# Shaping a minibinder against a bacterial monooxygenase

The target was the antibiotic biosynthesis monooxygenase of *Stackebrandtia albiflava*: MSVVTITRFHSDAASEELVARHTALVEATRAVNPGLASTWLGRASDDAWVGVWRWEDAAALDAARRNPPAEAPAVFGLATTTPTVEEVTITDLR

The starting design was a 94-residue minibinder: MELSPEEKEFKRRVKFIIAVLNGILVSLGAKNLPRVSFGEDEAPLTEEQFQIGVKIMRYLFGNEKRRRFLIRNRKRVIRILKEIVRFLKSLLEQ

All structures and binding outcomes here were computed, and none was measured.

The site centered on the target's Arg66 to Thr80, a loop leading into a short, largely nonpolar helix and another loop. The binder's first helix met it through Val26 and Ser27, its second through Phe50, Met57 and Arg58, and the connecting loop through Arg35, Phe38, Gly39 and Glu42. Each trial swapped binder residues in the template, the best design so far, and was judged against it.

## 1. V26L, R35M, E40Q and E42N

Val26 rested against the target's Ala70 and Glu71. Arg35 hydrogen-bonded to the backbone of target Ala28 and lay against Val32. Glu40 grazed target Arg66, to which the backbone of Glu42 was hydrogen-bonded. Together, the swaps impaired predicted binding.

The variant could not be placed reliably on the target, so its contacts were unknown and no single swap could be blamed.

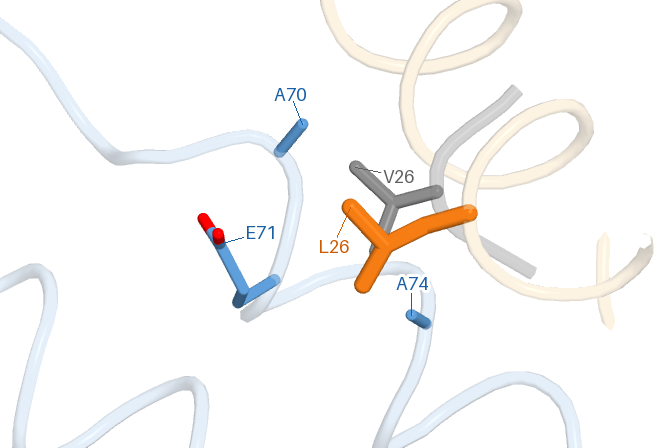
V26L beside target Ala70, Glu71 and Ala74, with the old side chain gray, the new one orange and target residues blue. Here and below, any dashes link polar atoms that lie close in one sampled model; the text goes by what most predictions agree on, which may be fewer bonds.

## 2. S27Y and F38Q

Ser27 hydrogen-bonded to target Arg21. Phe38 lay against target Arg66 and Pro68, pairing backbones with the former. With these swaps, the binder was expected to bind less avidly.

No dependable complex emerged. Glutamine may have been a poor substitute for an aromatic ring against proline, or tyrosine too bulky for serine's place.

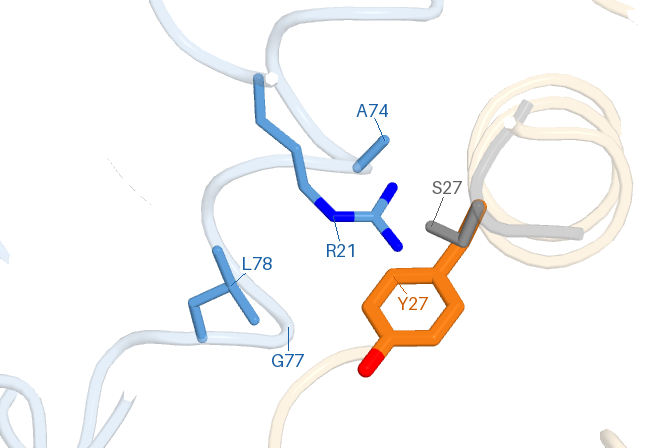
S27Y beside target Arg21, Ala74, Gly77 and Leu78.

## 3. N22I

Asn22, in the first helix, only brushed target Ala70. Once it became isoleucine, binding was likely to be poorer.

The binding geometry was uncertain, and so faint an original contact did not explain the loss.

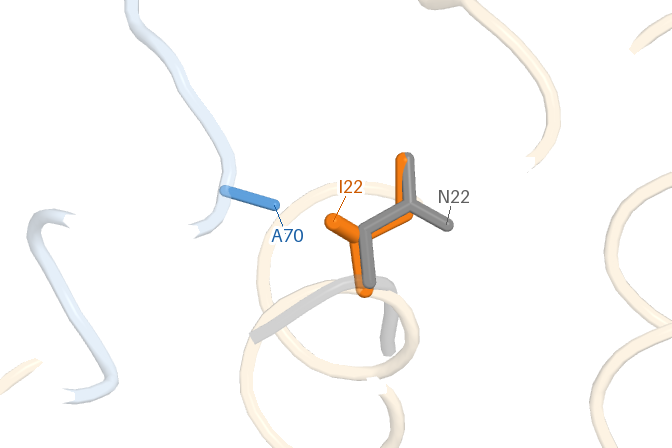
N22I, overlaid on the template's pose, near target Ala70.

## 4. F61L

Phe61, in the second helix, just reached target Gly77. Upon F61L, the modelled complex formed less readily.

The variant had no clear placement. Leucine is hydrophobic but smaller, so the ring may have supported the binder's own packing at the interface edge.

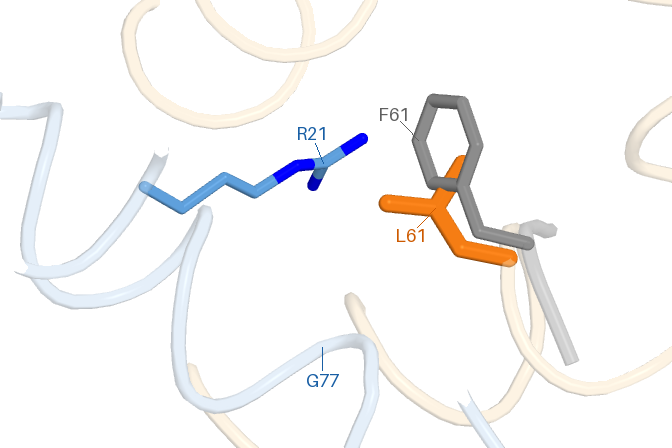
F61L near target Arg21 and Gly77.

## 5. S37L and R58E

Ser37, in the loop, skimmed target Arg66 and Asn67. Arg58 lay against target Gly77 and Thr80 and hydrogen-bonded to the backbone of Ala79. When both swaps were applied, predicted binding went down sharply.

New contacts could not be assigned. The end of a helix exposes carbonyl oxygens that suit a positive hydrogen-bond donor, so glutamate was plausibly a mismatch, although Leu37 may have contributed.

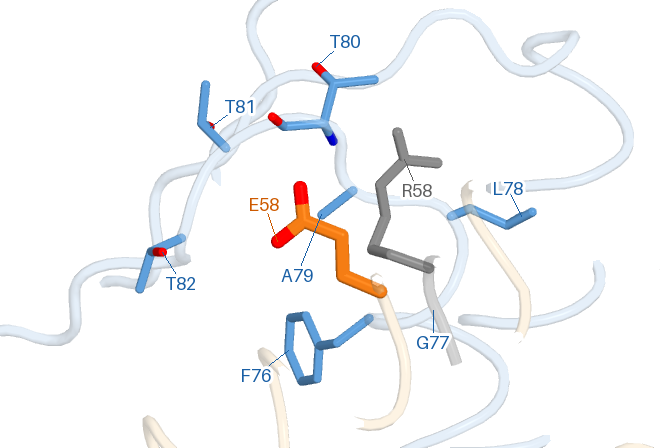
R58E beside the target stretch from Phe76 to Thr82.

## 6. G23F and R58K

Gly23, in the first helix, lightly touched target Ala70, Pro73 and Ala74, while Arg58 held the backbone of target Ala79. Relative to the template, computed binding deteriorated greatly.

The partners found no trustworthy arrangement. Phenylalanine may have wedged the helices apart, and lysine, though positive, lacks arginine's broad array of donors.

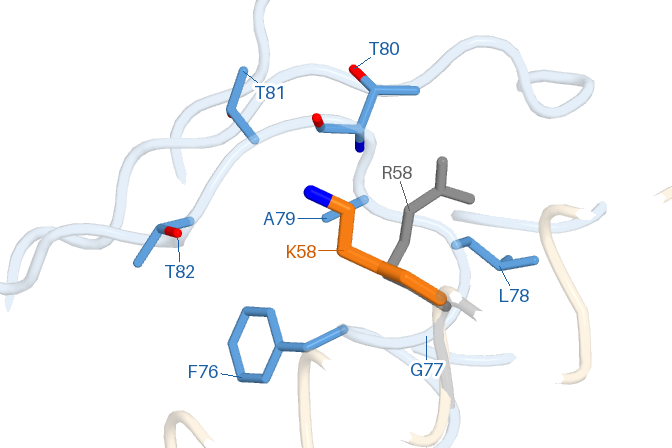
R58K, overlaid on the template's pose, beside target Phe76 to Thr82.

## 7. N22I and R58Q

Asn22 bordered target Ala70, and Arg58 sat at the end of the target helix. This pair of swaps severely impaired predicted binding.

The complex was poorly defined. Since N22I alone had cost less, the shorter, uncharged glutamine probably added to the damage.

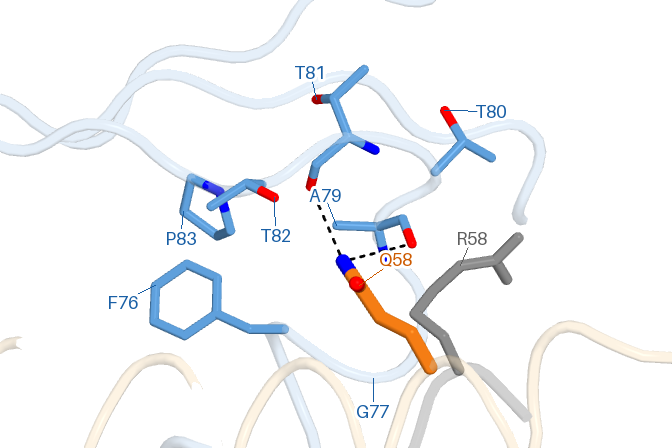
R58Q near target Phe76, Gly77, Ala79 and Thr80.

## 8. R35V, V36Y, E42Q and R58L

In the loop, Arg35 met target Ala28 and Val32, Val36 grazed target Arg66 to Pro68, and Glu42 bonded to target Arg66. Arg58 engaged target Gly77, Ala79 and Thr80. With all four swapped, the binder was expected to bind far less avidly.

No reliable structure resulted. Leucine's side chain cannot donate a hydrogen bond, one possible cause among several.

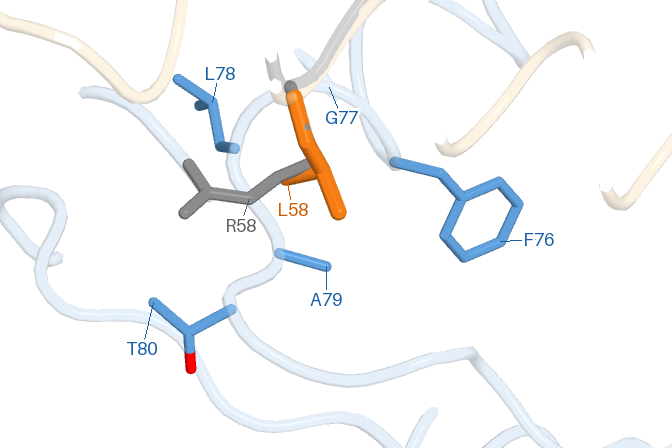
R58L, overlaid on the template's pose, beside target Phe76 to Thr80.

## 9. A19R, S27T, S37A and R58M

Ala19, in the first helix, brushed target Pro73, and Ser37 skimmed target Arg66 and Asn67. Ser27 and Arg58 hydrogen-bonded to target Arg21 and Ala79, respectively. After these swaps, binding was likely to be poorer.

Placement was again uncertain. The loss was milder than in earlier trials replacing Arg58, perhaps because methionine kept some of its long reach, but the accompanying swaps clouded the comparison.

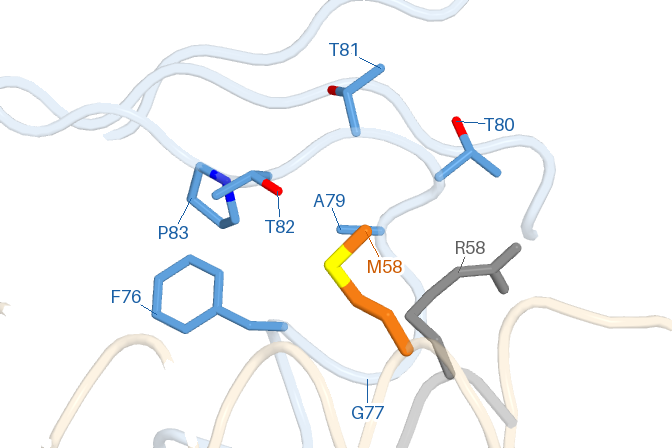
R58M near target Phe76, Gly77, Ala79 and Thr80.

## 10. R35H

Arg35 linked the loop to target Ala28 and Val32. Upon R35H, the modelled complex formed about as readily, and the swap was not kept.

His35 merely grazed target Asn67. Binder Val54 gained contact with target Pro83, while Arg58 left target Gly77 to lie against Thr81 and hydrogen-bond to Thr82. Either Arg35's contacts were dispensable or these shifts compensated.

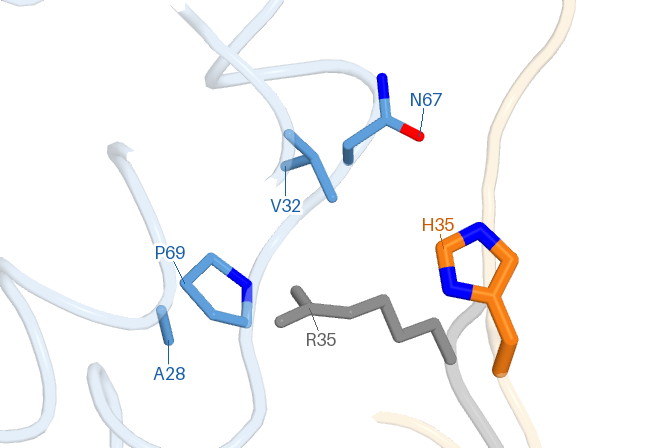
R35H with target Ala28, Val32, Asn67 and Pro69.

## 11. G53M

Gly53, in the second helix, had no lasting contact with the target. When G53M was applied, predicted binding went up, and the variant became the template.

Met53 settled against target Pro73. Its flexible, nonpolar side chain probably filled a gap over the proline ring, and replacing glycine may also have steadied the helix.

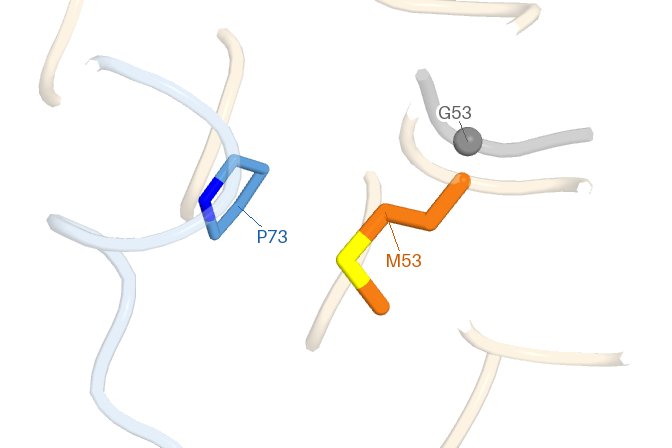
G53M beside target Pro73.

## 12. A19I, G23S, V54A and M57N

In this template, Ala19 had no stable contact and Gly23 lightly touched target Ala70, Pro73 and Ala74. Val54 rested on target Phe76 and Pro83, and Met57 on target Pro73. Relative to the template, computed binding improved, and all four swaps were carried forward.

Ser23 fitted against target Ala70 and Pro73, and Ile19 brushed both, along with Pro68. Ala54 retained target Phe76, Asn57 retained Pro73, and binder Phe50 reached Pro68. Binder Val26 lost target Ala70, and Arg58 lost a hydrogen bond to target Thr80's backbone. Small side chains may have allowed a snugger fit, though no swap was tested alone.

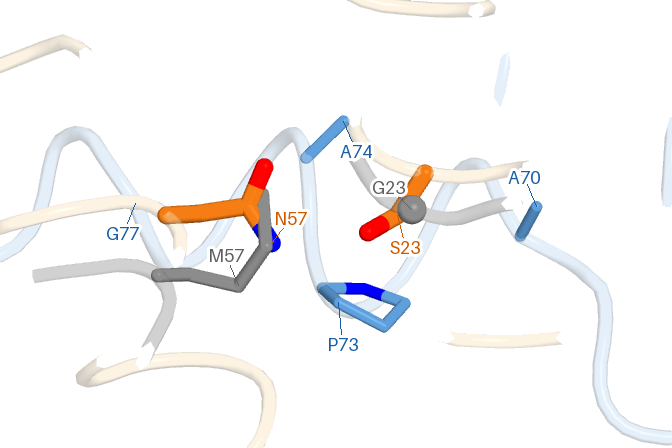
G23S and M57N around target Ala70, Pro73, Ala74 and Gly77.

## 13. F50S and N57H

Phe50 lay against target Pro68, and Asn57 against target Pro73. Swapping both greatly impaired predicted binding.

The variant's position was unresolved. Serine probably removed valuable hydrophobic cover, while histidine may have crowded the target helix.

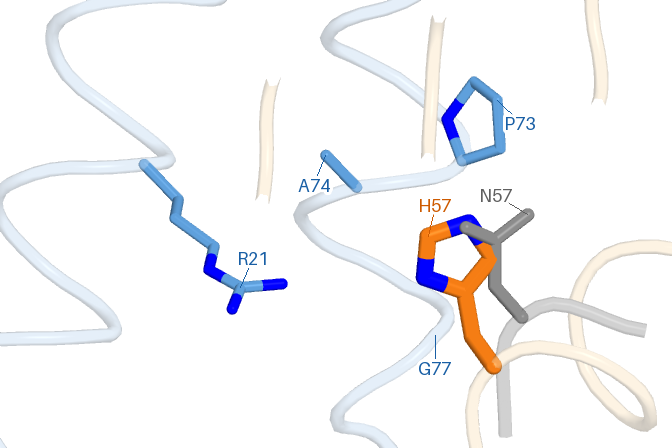
N57H near target Arg21, Pro73, Ala74 and Gly77.

## 14. K11R and R13I

Lys11 and Arg13, in the first helix, made no persistent target contact. With these swaps, the binder was expected to bind more avidly, and both joined the template.

Neither new residue engaged the target, although binder Val26 regained target Ala70. The contacts explained little, suggesting an indirect effect through the binder's helix.

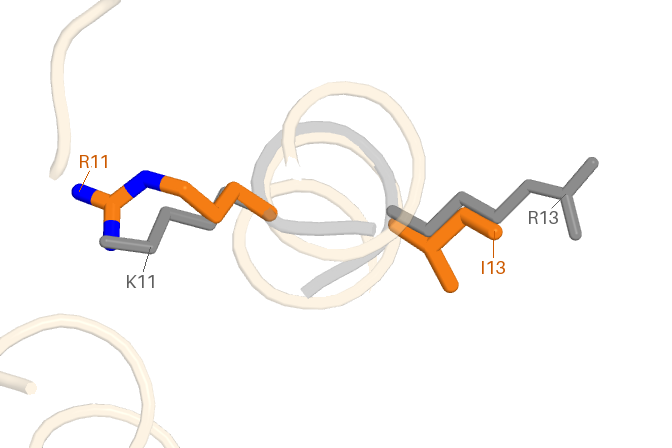
K11R and R13I, with no target residue near enough to draw.

## 15. R35W, V36L, G39D and N57Y

Arg35 held target Ala28 and Val32, Val36 grazed target Asn67 and Pro68, and Gly39's backbone hydrogen-bonded to target Arg66. Asn57 now only skimmed target Pro73, Ala74 and Gly77. After these swaps, binding was likely to be much poorer.

No credible complex was obtained. Losing glycine may have distorted the loop, or the added rings may have lacked room.

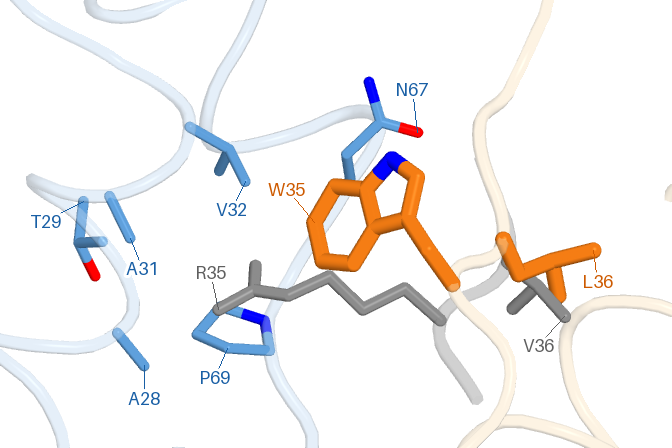
R35W and V36L near target Ala28, Val32, Asn67 and Pro69.

## 16. K82R

Lys82, in the binder's third helix, had no regular partner on the target. Upon K82R, the modelled complex formed about as readily, and the template stood.

Arginine found no partner either, as seemed reasonable for a charge-preserving swap outside the interface.

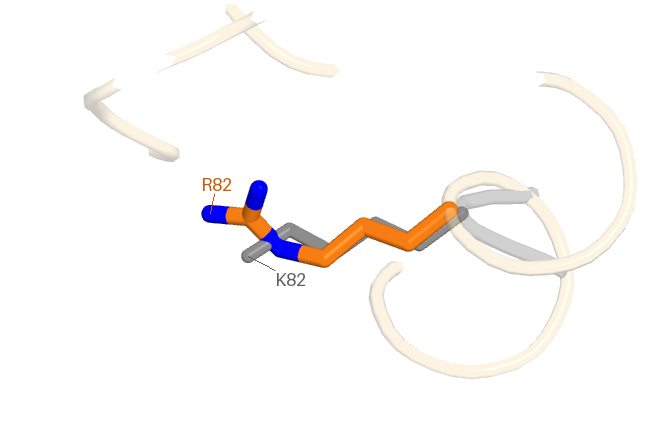
K82R, with no target residue close enough to show.

## 17. V26E, F50Y, N57S and R58Y

Val26 rested on target Ala70, Glu71 and Ala74, and Phe50 on target Ala72, Pro73 and Phe76. Asn57 skimmed the same helix, while Arg58 touched target Gly77 and now formed a salt bridge with target Asp12. When the swaps were applied, predicted binding went down steeply.

The new contacts were indeterminate. Placing glutamate near target Glu71 and removing the salt bridge were both plausible causes.

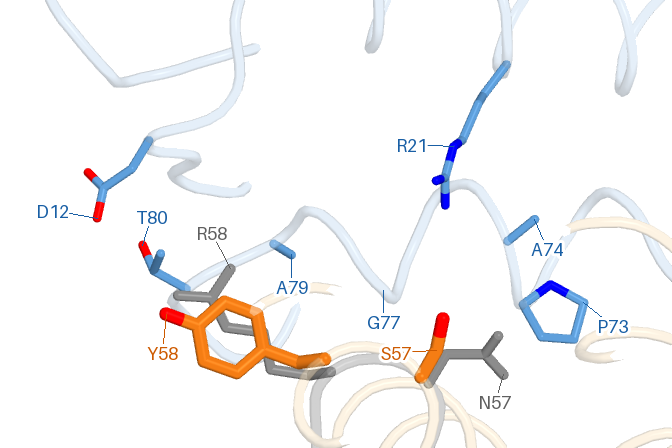
R58Y and N57S near target Asp12, Pro73, Gly77 and Thr80.

## 18. S27T and K82R

Ser27 hydrogen-bonded to target Arg21, and Lys82 lay outside the interface. Relative to the template, computed binding persisted essentially unchanged, and neither swap was kept.

Thr27 only brushed target Arg21 and Ala74, Arg82 stayed unengaged, and binder Val26 lost target Ala70 and Ala74. Since K82R alone was neutral, the serine's hydrogen bond apparently mattered little.

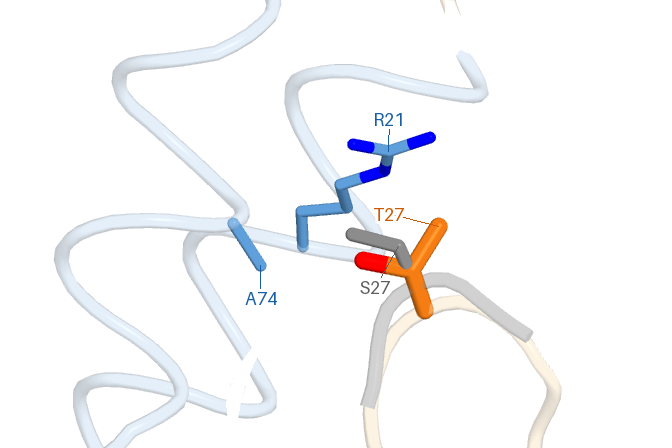
S27T beside target Arg21 and Ala74.

## The final design and the target's preferences

The best design came from trial 14 and carried K11R, R13I, A19I, G23S, G53M, V54A and M57N. It was predicted to bind far better than the start, with a confidently modelled interface.

Its sequence was: MELSPEEKEFRRIVKFIIIVLNSILVSLGAKNLPRVSFGEDEAPLTEEQFQIMAKINRYLFGNEKRRRFLIRNRKRVIRILKEIVRFLKSLLEQ

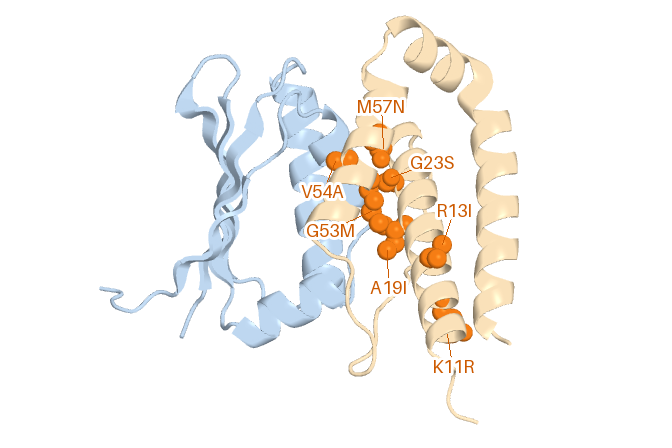
The final complex, with the target pale blue, the binder pale orange and side chains changed from the start as orange spheres.

The predictions favored nonpolar cover for the target helix around Pro73 and Phe76, supplied by binder Val26, Phe50 and Met53, with small residues at positions 23 and 54. Only Met53 showed its benefit in a single swap. They also favored keeping Arg58, a long, positive donor near target Asp12 and Gly77. Every variant lacking it fared worse, though each carried other swaps. In the binder's loop, Phe38, Gly39 and Glu42 held target Arg66 through their backbones, suggesting that the loop's shape was worth preserving.

Histidine at 35, threonine at 27 and arginine at 82 were tolerated. The predictions disfavored N22I and F61L individually and, less certainly, rings at 23 or 57, acids at 26 or 39, and the loss of phenylalanine at 38 or 50.